# Reading a minibinder interface on a Rhipicephalus protein

The binder covers a largely hydrophobic patch of helices, the neighboring strand edge and a polar rim on an AMP-dependent synthetase/ligase domain-containing protein from Rhipicephalus. All structures and outcomes here are computed, and none comes from an experiment.

Target sequence: MDVLLFKVDGVERLTRRELFLRIQRYAAGFQQHGVSAGDRVCVHLSNSLDNVAAMYGCIFAGACLVLAKTSLTEGELRYQMEDSDSTHVLSDVQFANKVKKAAASLALKVQ

Starting binder, 81 residues: QDFNLDIFIRTFKDLIKYAIENKDSGIDLKEILKQPIIFADEDSGKSKEYDFEDFNSDDMKEIIELVEEDDEEKKKKKKKH

Modelled complex:
């Protein structure tokens, strides 16, 4: 009954229960940060197990998942967030400078 | 390092099954399927919205069926009054 998950460079294993609990924790976190049903959350994350759990947490919170490739430049990310009417952005610390600059011109919440 | 949609949908199916089996979740599965997934068109860079039902995959078809069956069971419970 174990869930087989992968990241870009390999395969990780996590039980379905463990994954689901992480997803529920992320969903509650999104709701506590003001994400409401139908809000558009821009997800700018690498493909890791924990980042996959965050993406599902966004979905289970009732938000619309806006997928932004990690290869996007600051300008491209800003365009996608503006064009998608994103209200929140979720990203890794390694992209924080790019994301904060992109969001600053759009008055978006940075998560 | 691009998003892999097929693997995402397969994993989503497993999670939906788990959520249905665990009745304490409180998650409204039919409601979450109403929200689209959005990503940029590679050619234009403009956002494109994809409803879950628009994905042509066996995994997604099964997800839709599972959620519909779960919703029908919830309706049957309401009719027991």
């Amino acid at each position: 009954m174990d869930v087989l998950l992968f990241k870009v460079d390999g395969v990780e294993r996590l039980t379905r229960r463990e994954l689901f609990l992480r997803i529920q924790r992320y969903a509650a976190g999104f709701q506590q940060h003001g994400v409401s049903a139908g809000d558009r959350v821009c997800v700018h994350l690498s493909n890791s197990l924990d980042n996959v759990a965050a993406m599902y947490g966004c979905i289970f919170a009732g938000a619309c998942l806006v997928l932004a490739k990690t290869s996007l430049t600051e300008g491209e990310l800003r365009y996608q967030m503006e064009d998608s009417d994103s209200t929140h952005v979720l990203s890794d610390v390694q992209f924080a400078n790019k994301v904060k600059k992109a969001a600053a011109s759009l008055a978006l919440k940075v998560q | 390092q691009d998003f892999n949609l097929d693997i995402f949908i397969r994993t989503f199916k497993d999670l939906i099954k788990y959520a249905i089996e665990n009745k304490d979740s409180g998650i409204d599965l039919k409601e979450i399927l109403k929200q689209p997934i959005i990503f940029a068109d590679e050619d234009s860079g403009k956002s494109k919205e994809y409803d879950f039902e628009d994905f042509n995959s066996d995994d997604m078809k099964e997800i839709i069926e599972l959620v519909e069956e779960d919703d029908e069971e919830k309706k049957k419970k309401k009719k027991k009054h």

Each variant carries substitutions in the binder and is compared with the baseline, the best design up to that point.

## Variant 1

What follows from changing leucine 15 to valine, lysine 17 to glutamate and glutamine 35 to isoleucine?

Prediction: The variant outperforms in silico and becomes the baseline. Val15 keeps leucine's hydrophobic partners and adds the target's Phe20. Glu17 only grazes target Arg16, but its charge plausibly suits that neighbor better. Ile35 keeps target Cys64 and trades Ala63 for Gly62.

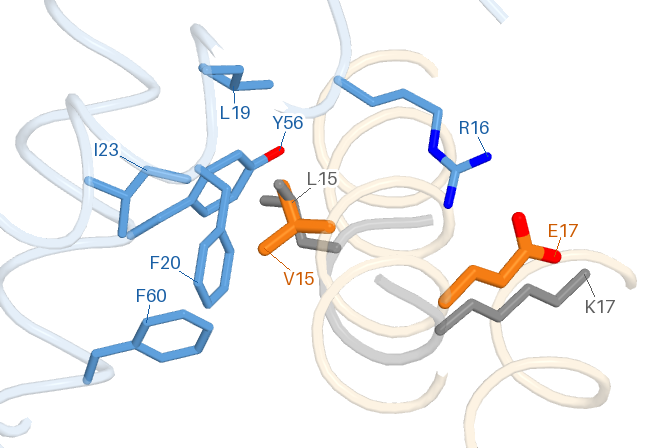
Leucine 15 to valine and lysine 17 to glutamate, with old side chains gray, new ones orange, and target residues including Arg16 and Phe20 blue. In every panel, a dashed line is a polar contact in that particular model; a bond that most other predictions lack is treated as absent in the text.

## Variant 2

How do glutamine 1 to serine and phenylalanine 12 to leucine fare?

Prediction: They are predicted to boost binding and are kept. Ser1 gives up target Lys69, and Leu12 retains only packing against target Tyr56. Meanwhile, binder Phe8 reaches target Leu65 and binder Glu17 forms a salt bridge with target Arg16, suggesting that the first helix settles better.

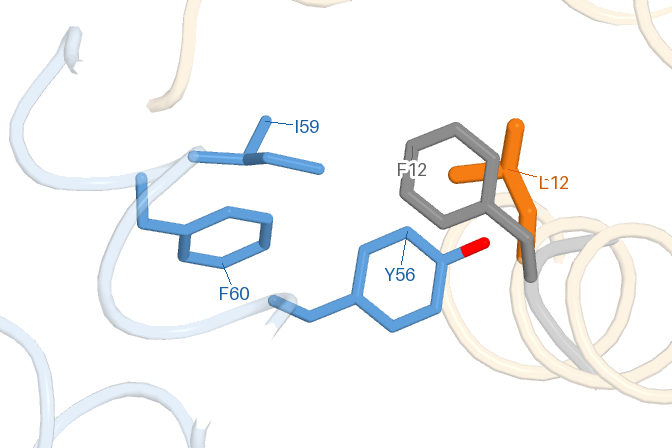
Phenylalanine 12 to leucine, beside target Tyr56, Ile59 and Phe60.

## Variant 3

What about aspartate 14 to asparagine with proline 36 to arginine?

Prediction: The pair comes out far behind. Asn14 loses aspartate's contact with target Arg16, and the binder's Glu17 salt bridge disappears. Arg36 gains a backbone hydrogen bond to target Leu65, but losing the helix's negative charge or proline's rigidity may cost more.

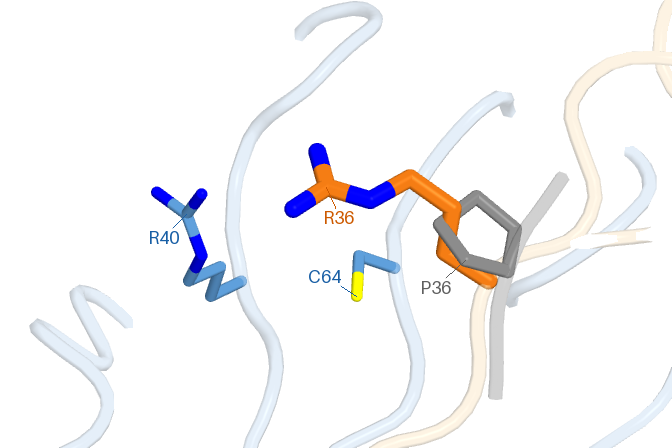
Proline 36 to arginine, near target Arg40 and Cys64.

## Variant 4

What happens with phenylalanine 3 to methionine, asparagine 4 to aspartate and isoleucine 35 to leucine?

Prediction: The variant underperforms in silico. Met3 leaves target Leu67 for Asn47 and Val52, Asp4 finds no lasting partner, and Leu35 loses target Ile59. Poorer coverage of hydrophobic surface is a plausible cause.

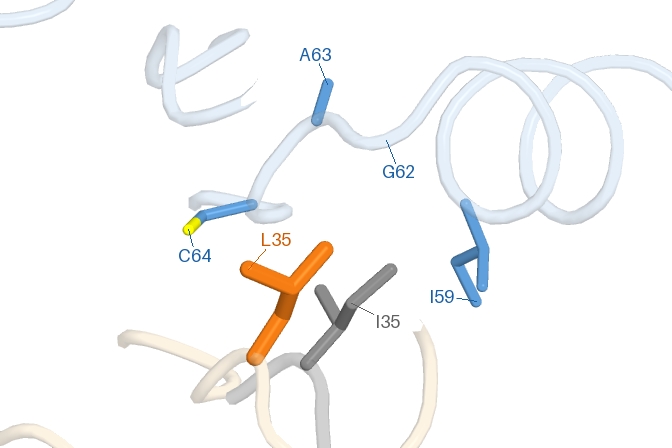
Isoleucine 35 to leucine, with target Ile59, Gly62 and Cys64.

## Variant 5

Consider phenylalanine 8 to serine, glutamate 17 to lysine and proline 36 to tyrosine: what results?

Prediction: The set is computed to be strongly unfavorable, and the binder cannot be placed reliably. Serine probably cannot replace the ring against target Met55, Tyr56 and Leu65, while lysine would repel target Arg16.

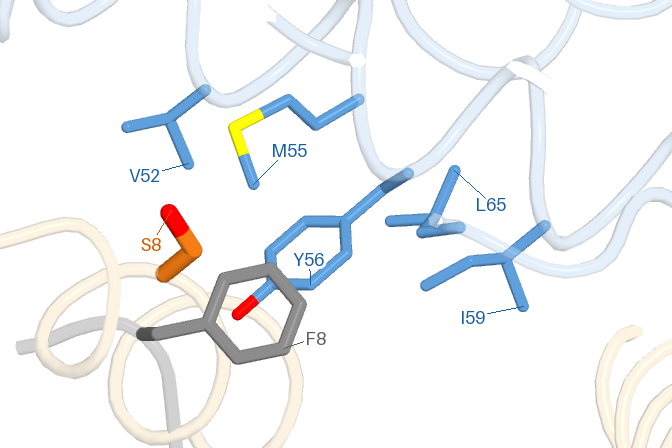
Phenylalanine 8 to serine, with target Met55, Tyr56 and Leu65.

## Variant 6

What is the effect of aspartate 2 to asparagine and serine 47 to asparagine?

Prediction: The variant comes out about level, so the baseline stays. Binder Asn2 swaps hydrogen bonds to target Thr70 for one to target Asn47. The binder's new Asn47 still bonds to target Asp83 and trades Ser84 for Gln80. These polar exchanges appear to balance.

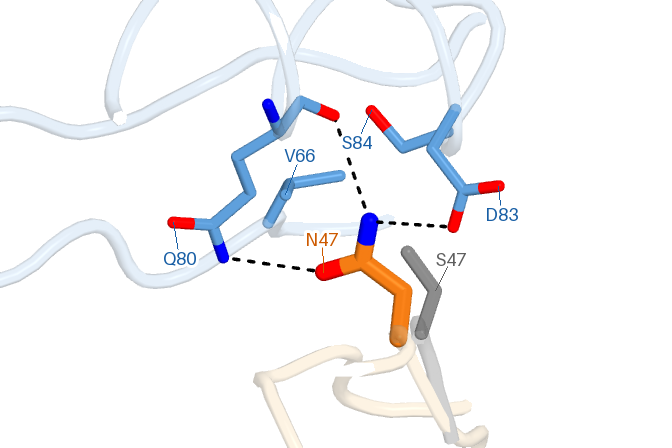
Serine 47 to asparagine, near target Gln80, Asp83 and Ser84.

## Variant 7

How do alanine 19 to arginine, alanine 40 to lysine and phenylalanine 52 to leucine compare with the baseline?

Prediction: They are predicted to diminish binding sharply. Arg19 still meets target Phe20, Lys40 still meets target Gln80, and Leu52 loses only a glancing contact with target Tyr56. These small changes do not explain so large a drop.

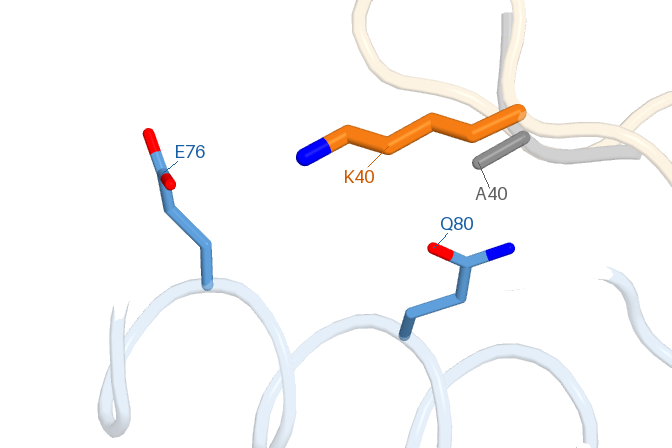
Alanine 40 to lysine, near target Glu76 and Gln80.

## Variant 8

What comes of aspartate 2 to asparagine, phenylalanine 8 to arginine and leucine 12 to asparagine?

Prediction: The variant underperforms badly in silico, with no dependable docking. Asn2 is tolerated in variant 6, so suspicion falls on replacing the hydrophobic side chains against target Tyr56 with charged and polar ones.

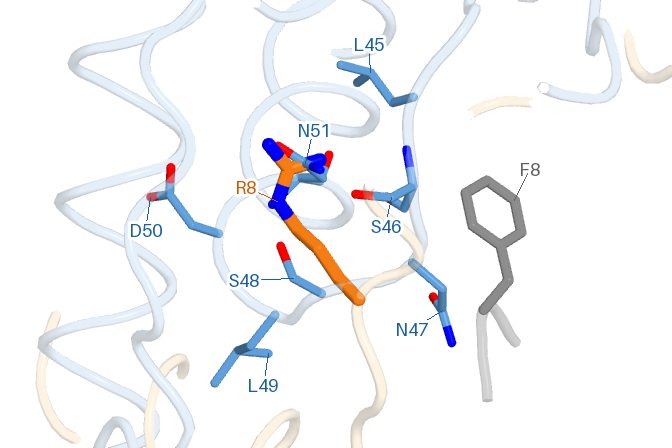
Phenylalanine 8 to arginine, with the variant laid onto the earlier design's pose, near target Asn47, Ser48 and Leu49.

## Variant 9

What do asparagine 4 to aspartate, isoleucine 7 to leucine and isoleucine 38 to valine bring?

Prediction: They come out ahead and form the new baseline. Position 4 goes from brushing target Asn47 to making a backbone hydrogen bond with it. Leu7 rests against target Ser48 and Val52, plausibly extending the helix's hydrophobic face. Val38 loses target Arg40 but preserves backbone pairing with Leu65 and Leu67.

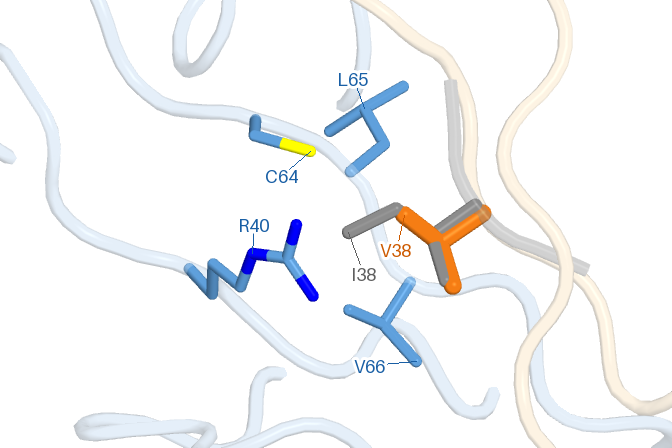
Isoleucine 38 to valine, with target Arg40, Leu65 and Val66.

## Variant 10

Where do proline 36 to phenylalanine, isoleucine 37 to threonine and valine 38 to leucine leave the design?

Prediction: It falls far behind, and its position on the target becomes uncertain. Threonine offers less hydrophobic surface to target Leu65 and Leu67, and leucine favors strands less than valine does. Both could undermine the strand pairing, as could losing proline.

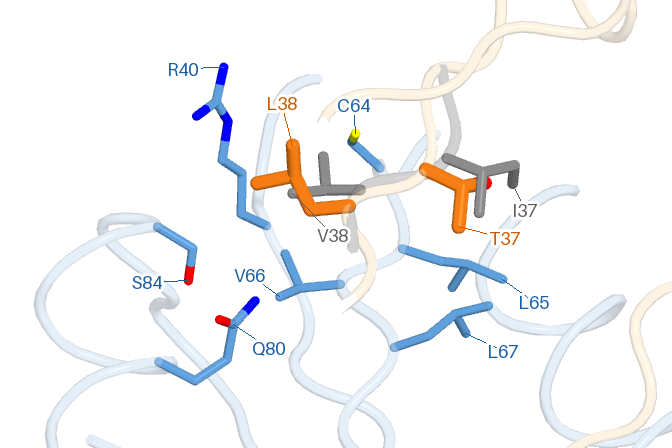
Valine 38 to leucine and isoleucine 37 to threonine, along target Leu65, Val66 and Leu67.

## Variant 11

What follows from phenylalanine 8 to tryptophan, alanine 19 to tyrosine and glycine 45 to serine?

Prediction: The combination is computed to be highly unfavorable. Trp8 adds target Ile59, Tyr19 adds target Phe60, and Ser45 leans on target Tyr79. However, binder Val15 and Ser25 both lose target Phe20, so the bulkier rings may disturb the fit.

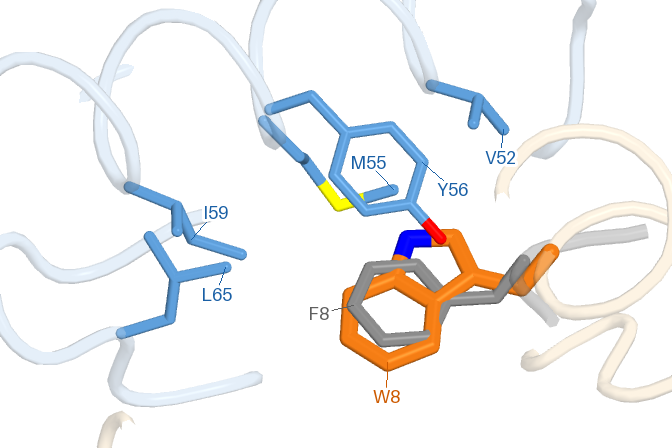
Phenylalanine 8 to tryptophan, among target Met55, Tyr56, Ile59 and Leu65.

## Variant 12

How about phenylalanine 8 to tyrosine with leucine 12 to lysine?

Prediction: Binding is predicted to diminish greatly. Tyr8 gains target Ile59 but loses Met55 and Leu65, while Lys12 remains against target Tyr56. A hydroxyl and a charge probably suit this nonpolar patch poorly.

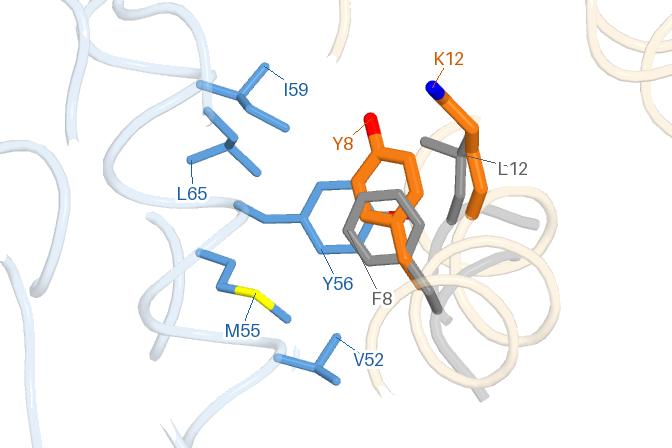
Phenylalanine 8 to tyrosine and leucine 12 to lysine, near target Met55, Tyr56 and Leu65.

## Variant 13

What happens with aspartate 2 to asparagine, threonine 11 to alanine and phenylalanine 39 to methionine?

Prediction: The variant outperforms in silico and takes over as baseline. Asn2 keeps its bond to target Asn47 but loses Lys69, and Met39 keeps target Leu67. Ala11 only skims target Leu19, Val52 and Tyr56, which threonine contacts firmly. Binder Leu7 and Val15 gain target Leu49 and Ile23, respectively, so the smaller, helix-favoring alanine may permit a closer fit.

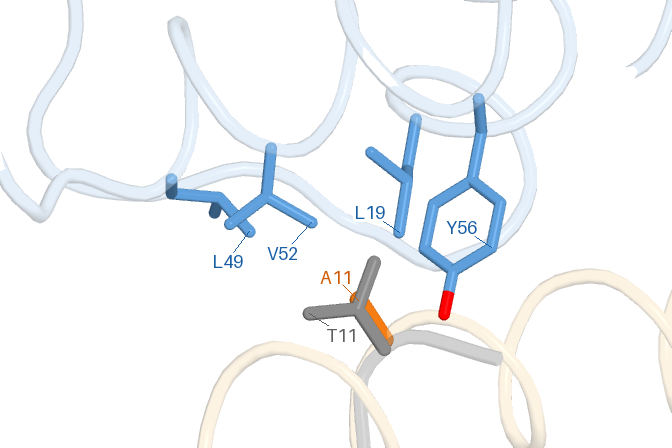
Threonine 11 to alanine, facing target Leu19, Leu49, Val52 and Tyr56.

## Variant 14

How do phenylalanine 8 to arginine, alanine 11 to methionine and alanine 40 to isoleucine fare?

Prediction: They come out far behind. Met11 firms up contact with target Leu19 and Val52, as Ile40 does with target Gln80. Yet Arg8 bonds to target Asn47 and stops packing against Tyr56 and Leu65, and binder Phe3 loses target Met55 and Leu67. That lost aromatic cover probably outweighs the gains.

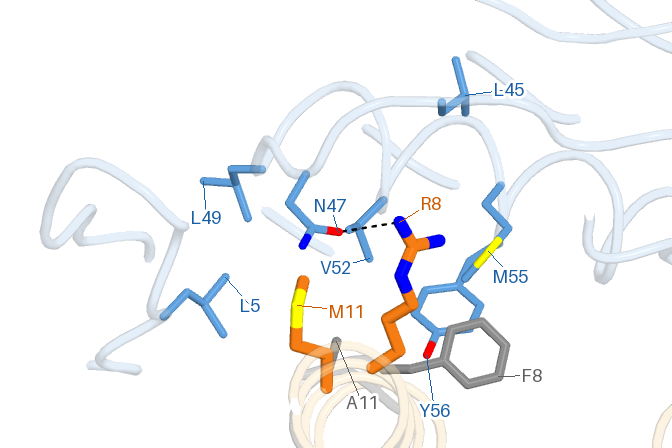
Phenylalanine 8 to arginine and alanine 11 to methionine, near target Asn47, Val52, Met55 and Tyr56.

## Variant 15

What is the effect of glycine 26 to aspartate, glutamate 69 to lysine and lysine 75 to alanine?

Prediction: Computed binding is essentially unchanged, and the baseline stands. None of these loop and third-helix positions holds onto the target before or after, which likely explains the tolerance.

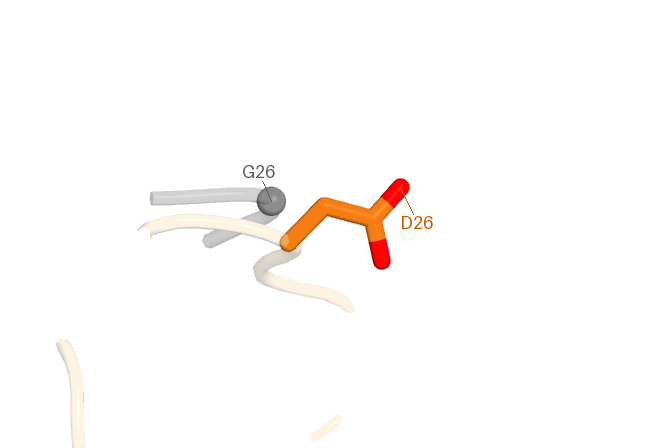
Glycine 26 to aspartate, with no target residue close enough to draw.

## Variant 16

What results from phenylalanine 8 to serine, valine 15 to alanine and proline 36 to aspartate?

Prediction: The variant underperforms severely in silico. Ser8 loses target Met55 and Leu65, and Ala15 loses target Ile23 and Phe60. Asp36 adds a backbone bond to target Leu65, which apparently cannot offset the thinner hydrophobic packing.

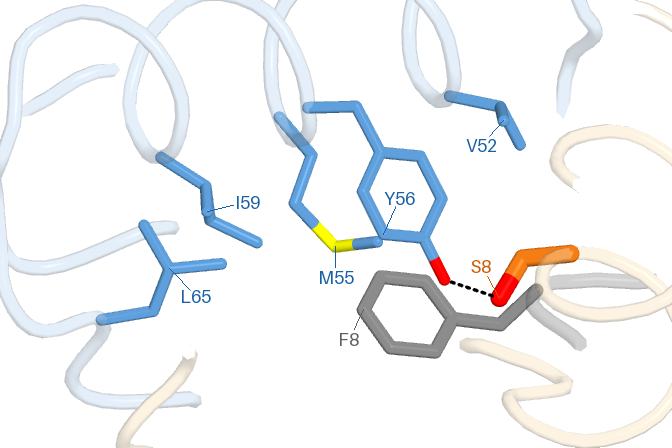
Phenylalanine 8 to serine, facing target Val52, Met55, Tyr56 and Leu65.

## Variant 17

What about tyrosine 18 to glycine, glutamate 21 to leucine and isoleucine 37 to methionine?

Prediction: These are computed to be very unfavorable. Gly18 gives up the ring lying against target Arg16, Arg17 and Phe20, and may loosen the helix. Leu21 forfeits a salt bridge to target Arg16, and Met37 loses target Leu65. Any of these could contribute.

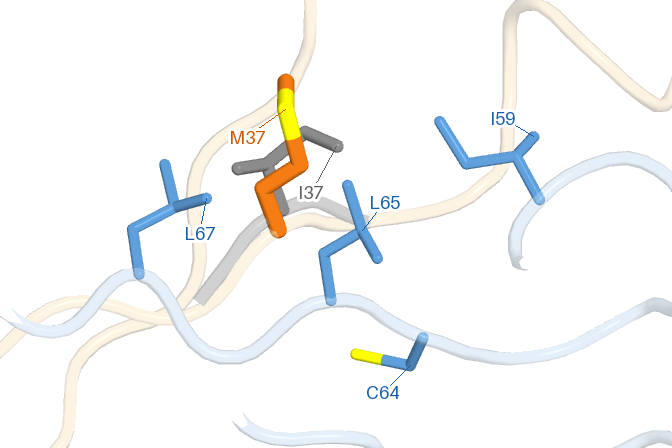
Isoleucine 37 to methionine, near target Leu65 and Leu67.

## Variant 18

How do serine 25 to phenylalanine, alanine 40 to lysine and isoleucine 63 to valine compare?

Prediction: They come out roughly even and are not kept. Phe25 loses serine's contact with target Phe20, position 40 still grazes target Gln80, and position 63 remains off the interface. The tolerance of Lys40 suggests that variant 7 suffers from its other substitutions.

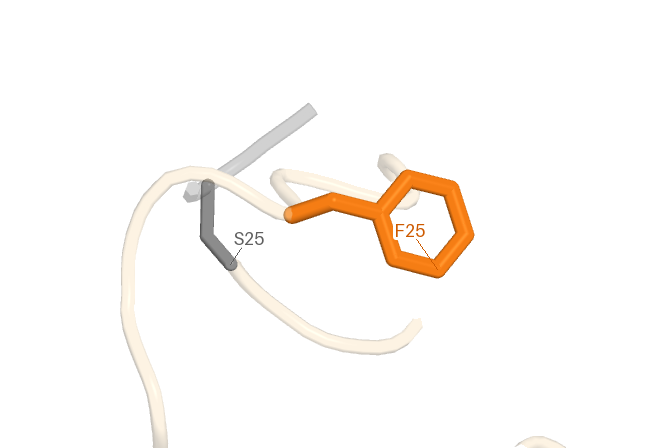
Serine 25 to phenylalanine, with the old binder laid onto the new pose and no target residue close enough to draw.

## Variant 19

What follows from glutamate 17 to glutamine, alanine 19 to glutamate and isoleucine 37 to glutamate?

Prediction: They are predicted to diminish binding drastically, and no trustworthy complex emerges. Gln17 cannot form the salt bridge to target Arg16, and the new glutamates would put charges against target Phe20, Leu65 and Leu67, probably at considerable cost.

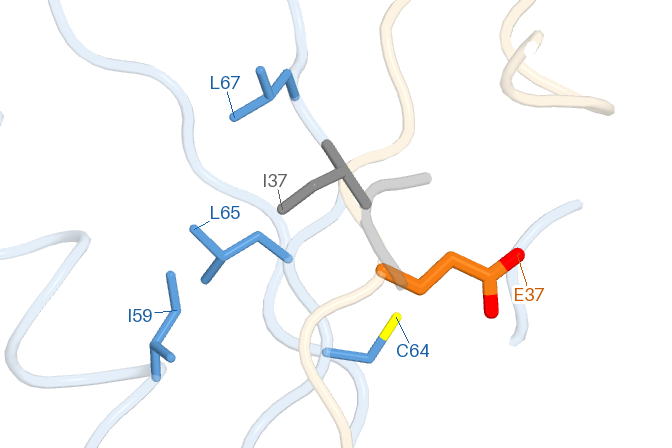
Isoleucine 37 to glutamate, near target Leu65 and Leu67.

## The resulting design

The best design is variant 13, which also carries the substitutions of variants 1, 2 and 9. It comes out far ahead of the starting binder in the prediction, with a confidently modelled interface.

Final binder: SNFDLDLFIRALKDVIEYAIENKDSGIDLKEILKIPIVMADEDSGKSKEYDFEDFNSDDMKEIIELVEEDDEEKKKKKKKH

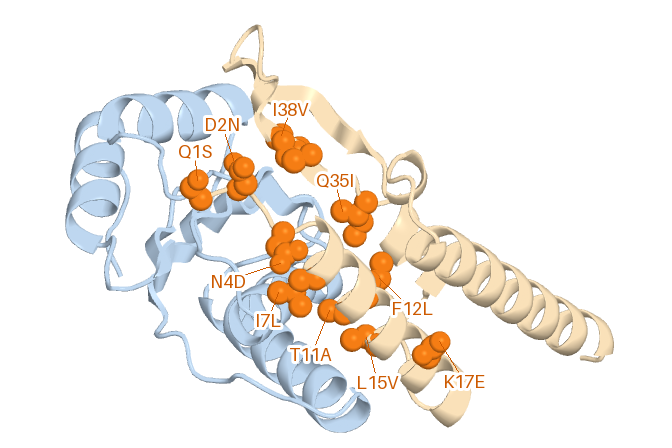
The whole final complex, with the target pale blue, the binder pale orange and side chains that differ from the start as orange spheres.

## What this target wants

Because substitutions come in groups, preferences at single positions are inferences. The predictions favor a hydrophobic first helix, with binder Phe8 against target Met55, Tyr56 and Leu65, flanked by aliphatic Leu7, Leu12 and Val15 and small Ala11 and Ala19. Binder Phe3, Ile27, Ile32 and Ile35 extend that nonpolar cover. Around target Arg16, they favor the binder's acidic Asp14, Glu17 and Glu21 and the ring of Tyr18.

At the strand edge, they favor binder Pro36 followed by the beta-branched hydrophobic Ile37 and Val38, preserving backbone pairing with target Leu65 and Leu67. Binder positions 2 and 47 tolerate polar exchanges.

Every variant that replaces binder Phe8, Ala19, Pro36 or Ile37 falls far behind in the prediction. The predictions therefore argue against changing these residues, putting charges on the hydrophobic patch, or adding bulk merely to gain contacts.